Client: The target is the Ras-related protein Rab-24 from Heteroconchia: MSRIDAKVVLLGKNYVGKTCLVNRYIHQRFMPYQITIGAAFGSMKEMVDGKPLVLGIWDTAGHEAYESITRMYYRGAVACILCYDITDKSSFERARFWAGELTNTEPKCKIYLCGTKKDIVDDDQHKRQVELSMAQPLARDFGTELFETSSKTGENIDSLFKTIARDVVQQRTSDTKKHEERTSRDGFILDDKTRQRGCRLVACSLS

The starting minibinder is: QIIRDEDIPADTREEVKDLARTMLSEQGRTPTNLYVLEFPPEDGWARYEVNLLIDGKPYRVNIRMALDGRSYSATLSPL

This is the structural model for those sequences.
Amino acid sequence: MSRIDAKVVLLGKNYVGKTCLVNRYIHQRFMPYQITIGAAFGSMKEMVDGKPLVLGIWDTAGHEAYESITRMYYRGAVACILCYDITDKSSFERARFWAGELTNTEPKCKIYLCGTKKDIVDDDQHKRQVELSMAQPLARDFGTELFETSSKTGENIDSLFKTIARDVVQQRTSDTKKHEERTSRDGFILDDKTRQRGCRLVACSLS
Amino acid sequence: QIIRDEDIPADTREEVKDLARTMLSEQGRTPTNLYVLEFPPEDGWARYEVNLLIDGKPYRVNIRMALDGRSYSATLSPL
Repeated sequence: MSRIDAKVVLLGKNYVGKTCLVNRYIHQRFMPYQITIGAAFGSMKEMVDGKPLVLGIWDTAGHEAYESITRMYYRGAVACILCYDITDKSSFERARFWAGELTNTEPKCKIYLCGTKKDIVDDDQHKRQVELSMAQPLARDFGTELFETSSKTGENIDSLFKTIARDVVQQRTSDTKKHEERTSRDGFILDDKTRQRGCRLVACSLS
Repeated sequence: QIIRDEDIPADTREEVKDLARTMLSEQGRTPTNLYVLEFPPEDGWARYEVNLLIDGKPYRVNIRMALDGRSYSATLSPL
């Protein structure tokens, strides 16, 4: 029953608000009480150019066992949202560390930087510890837009996920053209990539 | 008010169990002894708890499904 077209994972230091961000997106309201022990998952049907794309969204454990458990979650992801707390510089340094890990282990996964708790900085600029000048170069290295979000107000959360959905469709259109060129010369080359994105090829030909 | 596994329509019961299995398979885990409880809907969300075992230890997966069919969520917690 549950079809997932694209796997999206969240990574980030404890208490940066990963779970609140997912809950705000999925449930369309701020849910500050979070008792999550272990992984959390959400699914959202997005519309891209009138066609549905189902995002499967995995939030990691959110605690303590940083390095040893997150690899299972981000394996096969087409997008990773690397979260840091704008008011906590150490959370940005942790995000930078994980960006390096992802680049080495999941090179096809697109990385989106997300600075959380923008509402706190909007209320008091002195609480900002991660300047845009620190984060923008890293986002530029990934070729993706930097997002600053608030789960409390909802600011930029829908924009982040709609951008991811759009980028997934664009990548699949490019992959379909390459695959069609190879197929017209060498026959059809279908592999197991469809299992990573639900019931179809990595290209968007089924949906 | 709470509807037990055996009283939930079979299609719904198996769909909810499949969501729990899908969530856990992404972690490389295979649950057994899945038992579903259905709670009253809240604010447009169907609500379920799936009690299950992983390596003999009890866990709960909390599932919410939007009645409009657009989204769902699942979270794991120990019992």

All structures and outcomes here are computed by a model, so they are plausible but unconfirmed by measurement.

What does L19Y, in the binder's first helix, do?

Consultant: It is predicted to make little difference. L19 only grazes the target's S2, while tyrosine rests against M1 and S2 and hydrogen bonds to the M1 backbone. The added contacts bring no clear gain, so the starting design remains the parent.

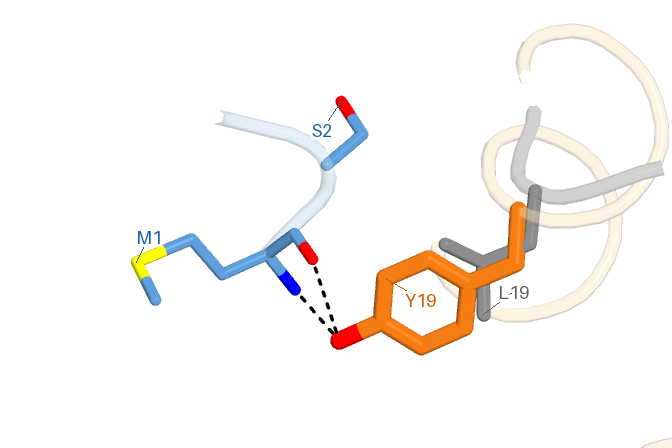
L19Y beside target M1 and S2, with the old side chain gray, the new one orange and target residues blue. Each close-up shows one of several predicted models, with close polar atoms joined by dashes; the text goes by what most predictions agree on, which may be fewer bonds.

Client: And L76V, in the binder's fourth strand?

Consultant: The predicted effect is neutral. L76 makes a backbone hydrogen bond with target A39, whereas valine sits against target G38. One contact may offset the other, and the parent stays.

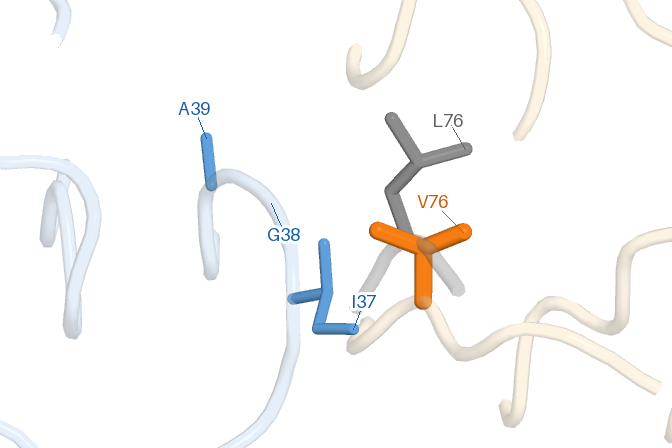
L76V with target I37, G38 and A39.

Client: What about R70Y, in the loop before that strand?

Consultant: That variant is predicted to bind worse. R70 lies against target M44, pairs backbones with target K45 and makes a further hydrogen bond to the K45 backbone, despite the like charge of target K162 nearby. The tyrosine variant cannot be placed reliably, so its contacts are unknown. Arginine stays.

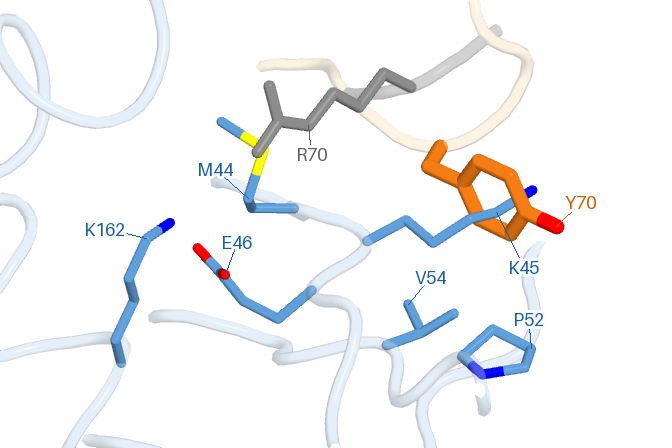
R70Y overlaid on the parent's pose, with target M44, K45 and K162.

Client: How does S71A, in the fourth strand, fare?

Consultant: It is predicted to be harmless. Both small side chains touch target M44, suggesting that the hydroxyl is dispensable. The binder's R70 shifts, leaving target M44 and K162 and trading a hydrogen bond to the K45 backbone for one to the target's I26 backbone. The parent is unchanged.

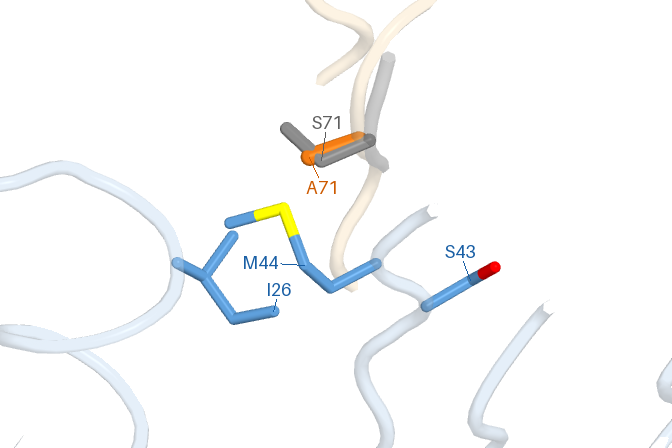
S71A with target I26, S43 and M44.

Client: What happens with E26G, in the first helix?

Consultant: This design is predicted to bind better. Glutamate forms a salt bridge with target K7 and leans on target W58. Glycine gives up both, but its backbone hydrogen bonds to K7. The binder's M23 backbone also gains a bond to W58, and its A74 meets target F41. Removing the side chain probably lets the helix settle closer. E26G is carried forward.

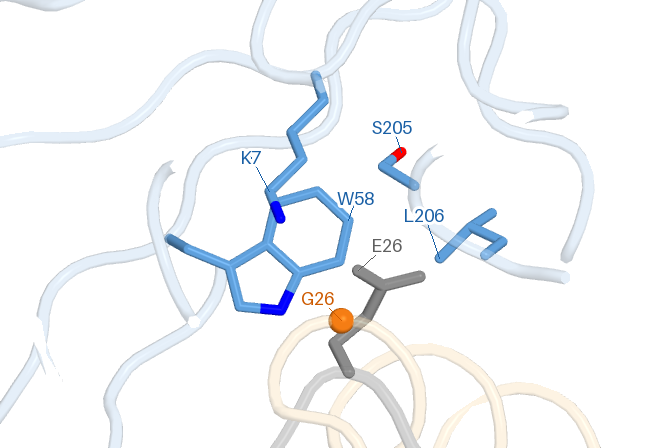
E26G with target K7 and W58.

Client: And T75Y, in the fourth strand?

Consultant: It is computed to be neutral. Threonine touches target A40, while the larger ring lies over target G38 and A39. The contact seems to move without improving, so the parent keeps T75.

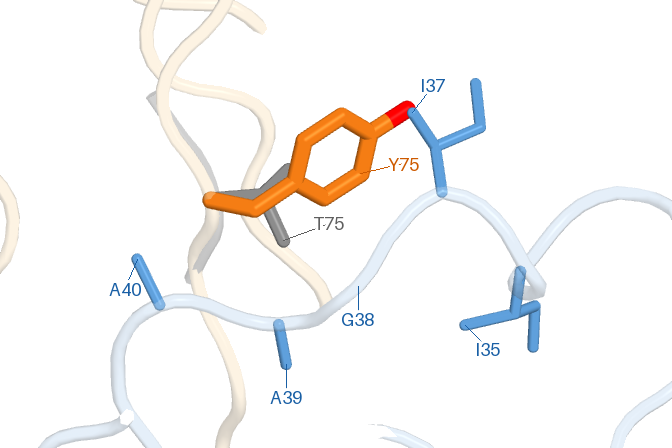
T75Y with target G38, A39 and A40.

Client: Back at binder position 71, what does S71F do?

Consultant: The predicted effect is strongly negative. Serine fits against target M44, but with phenylalanine the complex has no dependable arrangement. Since alanine is tolerated, the likely reason is too little room for a ring. Serine stays.

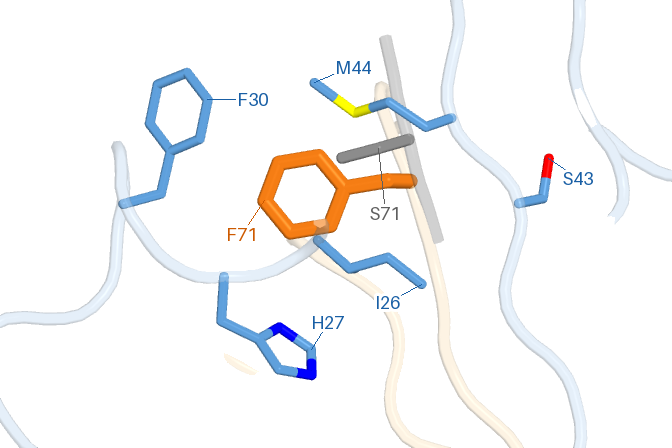
S71F with target I26, H27, F30, S43 and M44.

Client: How about M23K, in the first helix?

Consultant: It is predicted to bind far worse. Methionine covers a hydrophobic patch formed by target A39, A40 and F41, and its backbone bonds to target W58. The lysine variant has no trustworthy placement, plausibly because burying a charge on that patch is costly. The parent keeps M23.

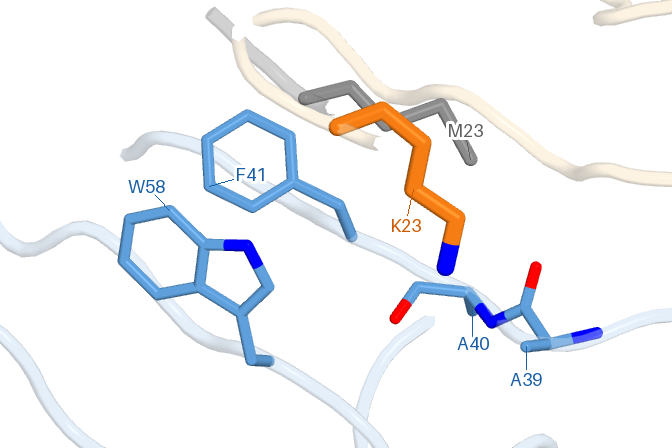
M23K with target A39, A40, F41 and W58.

Client: What comes of D43A, in a binder loop?

Consultant: Predicted binding is about the same. D43 forms a salt bridge with target R29 in the starting design, but holds no consistent contact in this parent, and neither does alanine. The bridge appears intermittent, and the substitution is not kept.

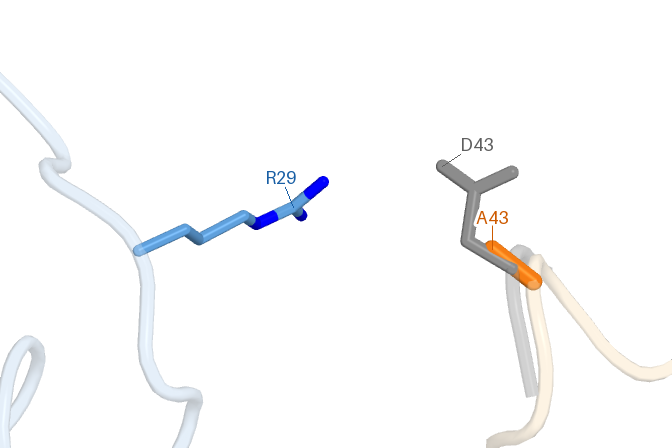
D43A with target R29.

Client: And A74V, in the fourth strand?

Consultant: That is computed to be unfavorable. Both residues pair backbones with target F41 and nestle against it. With valine, however, binder M23 and G26 lose their backbone bonds to target W58 and K7. Binder Q27 and R70 gain contact with target A39 and M44, though R70 again nears the positive target K162. The branched side chain may nudge the helix out of position. Alanine stays.

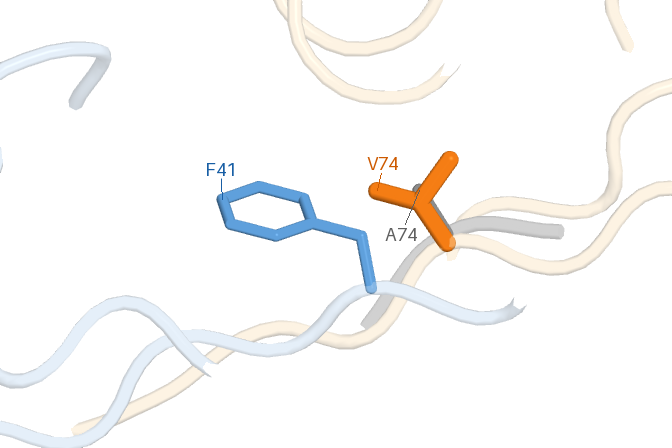
A74V with target F41.

Client: What does the round with Q27I, in the first helix, show?

Consultant: The substitution is predicted to be helpful. In this parent, glutamine only brushes target A39, W58, T60, M72 and Y73. Isoleucine rests against Y73, and a nonpolar side chain probably suits these largely hydrophobic surroundings better than a loosely engaged amide. Q27I joins E26G in the parent.

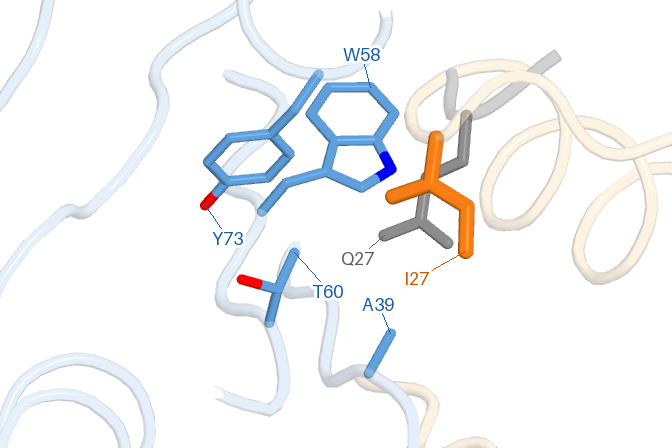
Q27I with target A39, W58, T60 and Y73.

Client: How does M23F do in the same helix?

Consultant: It is predicted to be harmless, with no clear gain. Phenylalanine keeps methionine's contacts with target A39, A40 and F41 and the backbone bond to target W58, and also presses against W58. The patch seems to accept either large hydrophobic residue. M23 remains.

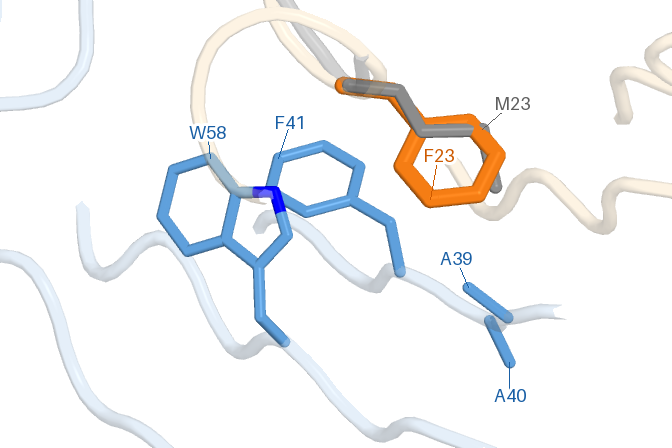
M23F with target A39, A40, F41 and W58.

Client: And G26S, a turn further along?

Consultant: It is computed to be highly unfavorable. Serine touches target W58, but the backbone bond to target K7 disappears. Binder M23 loses its bond to W58 and its contact with target A40, and binder A74 no longer rests on target F41. This largely undoes the contacts gained with E26G, suggesting that even a small side chain holds the helix away. Glycine stays.

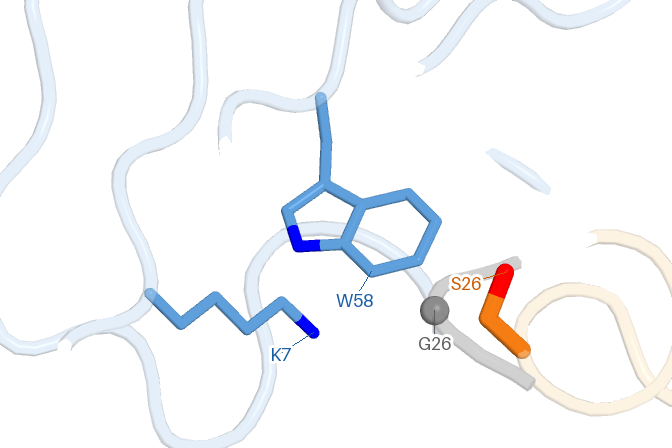
G26S with target K7 and W58.

Client: What does L19Y do in the current parent's helix?

Consultant: Here the predicted effect is positive. Leucine touches target M1, whereas tyrosine lies against target S2. Binder D18 now contacts M1 and bonds to its backbone, and binder Y72 gains a hydrogen bond to S2. The benefit may come through these neighbors, and since the same substitution is neutral in the starting design, it seems to depend on the other helix changes. L19Y is carried forward.

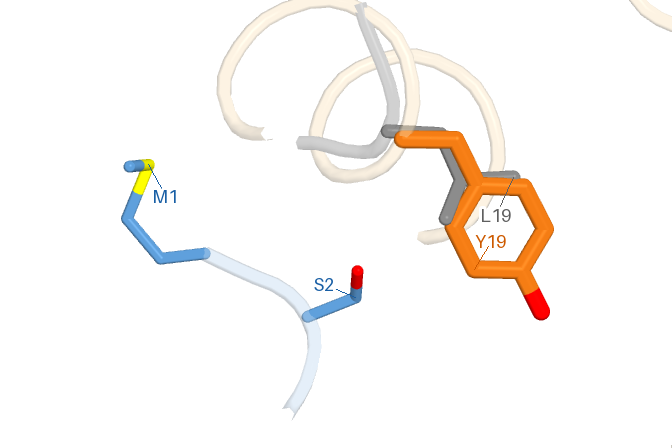
L19Y with target M1 and S2.

Client: What about T22L, also in that helix?

Consultant: The variant is predicted to bind much worse. Threonine hydrogen bonds to both the backbone and side chain of target S2 while touching target I4. Leucine touches both residues, but its side chain cannot hydrogen bond. The links from binder D18 to target M1 and binder Y72 to S2 also vanish, so the hydroxyl probably anchors a polar network. T22 stays.

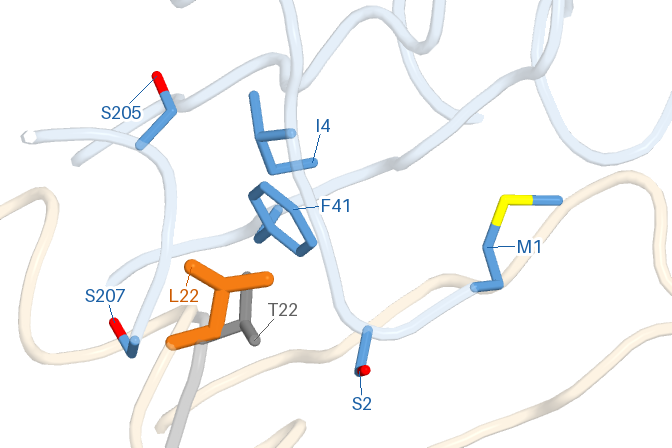
T22L with target M1, S2, I4 and F41.

Client: And A74G, in the fourth strand?

Consultant: It is predicted to be harmful. Glycine keeps the backbone pairing with target F41 but loses alanine's packing there. Binder D18 also lets go of target M1, and binder T22 of the target's S2 backbone. With valine unfavorable too, a methyl group looks like the best fit, and A74 is retained.

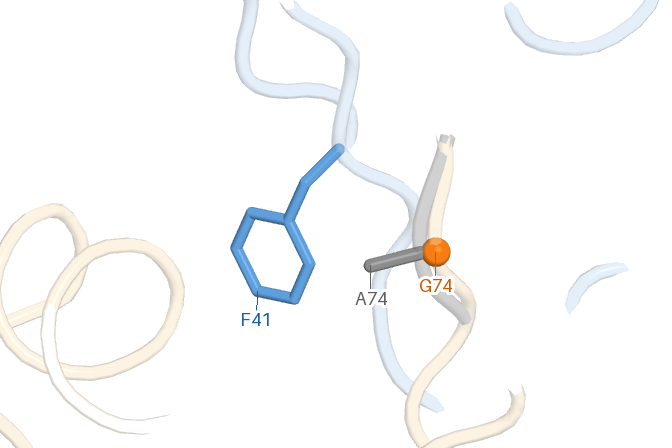
A74G with target F41.

Client: How does T22N, in the first helix, turn out?

Consultant: Its predicted effect is negative. Asparagine preserves the hydrogen bonds to target S2 but loses the contact with target I4. Binder D18 leaves target M1, and the salt bridge from binder D43 to target R29, present in this parent, breaks. Threonine apparently supplies both polar bonding and nonpolar contact, where asparagine and leucine each offer just one. It stays.

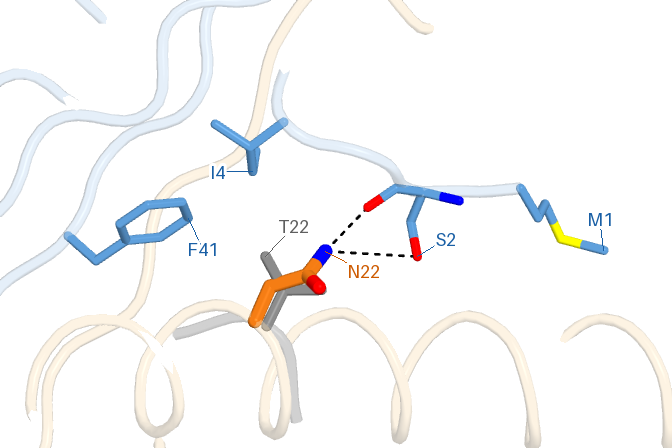
T22N with target M1, S2, I4 and F41.

Client: What does R70S do in the loop before the fourth strand?

Consultant: It is computed to be unfavorable. Serine still pairs backbones with target K45, but lacks arginine's further bond to that backbone. Binder D18 and Y72 also lose their links to target M1 and S2. Arginine's reach may matter, though S71A loses the same K45 bond harmlessly, so the contacts explain this only partly. The parent keeps R70.

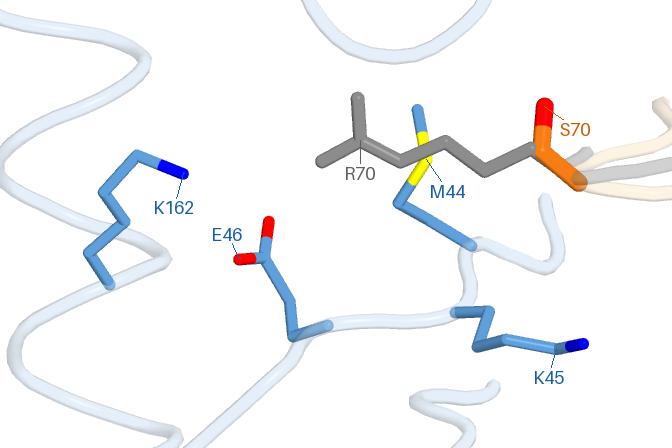
R70S with target M44, K45, E46 and K162.

Client: Which design ranks highest overall?

Consultant: The one carrying L19Y/E26G/Q27I, which is predicted to bind far better than the start: QIIRDEDIPADTREEVKDYARTMLSGIGRTPTNLYVLEFPPEDGWARYEVNLLIDGKPYRVNIRMALDGRSYSATLSPL

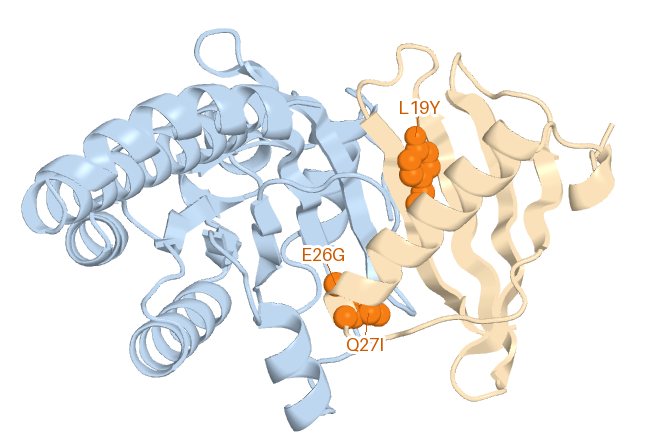
The whole final complex, with the target pale blue, the binder pale orange and the L19Y/E26G/Q27I substitutions as orange spheres.

Client: So what does this target want from a binder?

Consultant: The predictions favor a strand paired with the target's strand, plus a closely seated helix. Binder R70, Y72, A74 and L76 make backbone bonds with target K45, S43, F41 and A39, while binder W45, R64 and S73 gather around target H27. Along that strand and its loop, the binder does best with arginine at 70, a small residue at 71 and alanine at 74. Positions 43, 75 and 76 tolerate the substitutions tried.

In the binder's helix, the predictions favor methionine or phenylalanine at 23 over target A39 to F41, glycine at 26 beside target K7 and W58, and threonine at 22 against target S2 and I4. Isoleucine is preferred to glutamine at 27, although its contact with target Y73 is not evident in the final complex. Tyrosine at 19 helps once G26 and I27 are present.

The binder changes to avoid, by these predictions, are above all a side chain at 26, lysine at 23, a bulky ring at 71 and loss of hydrogen bonding at 22.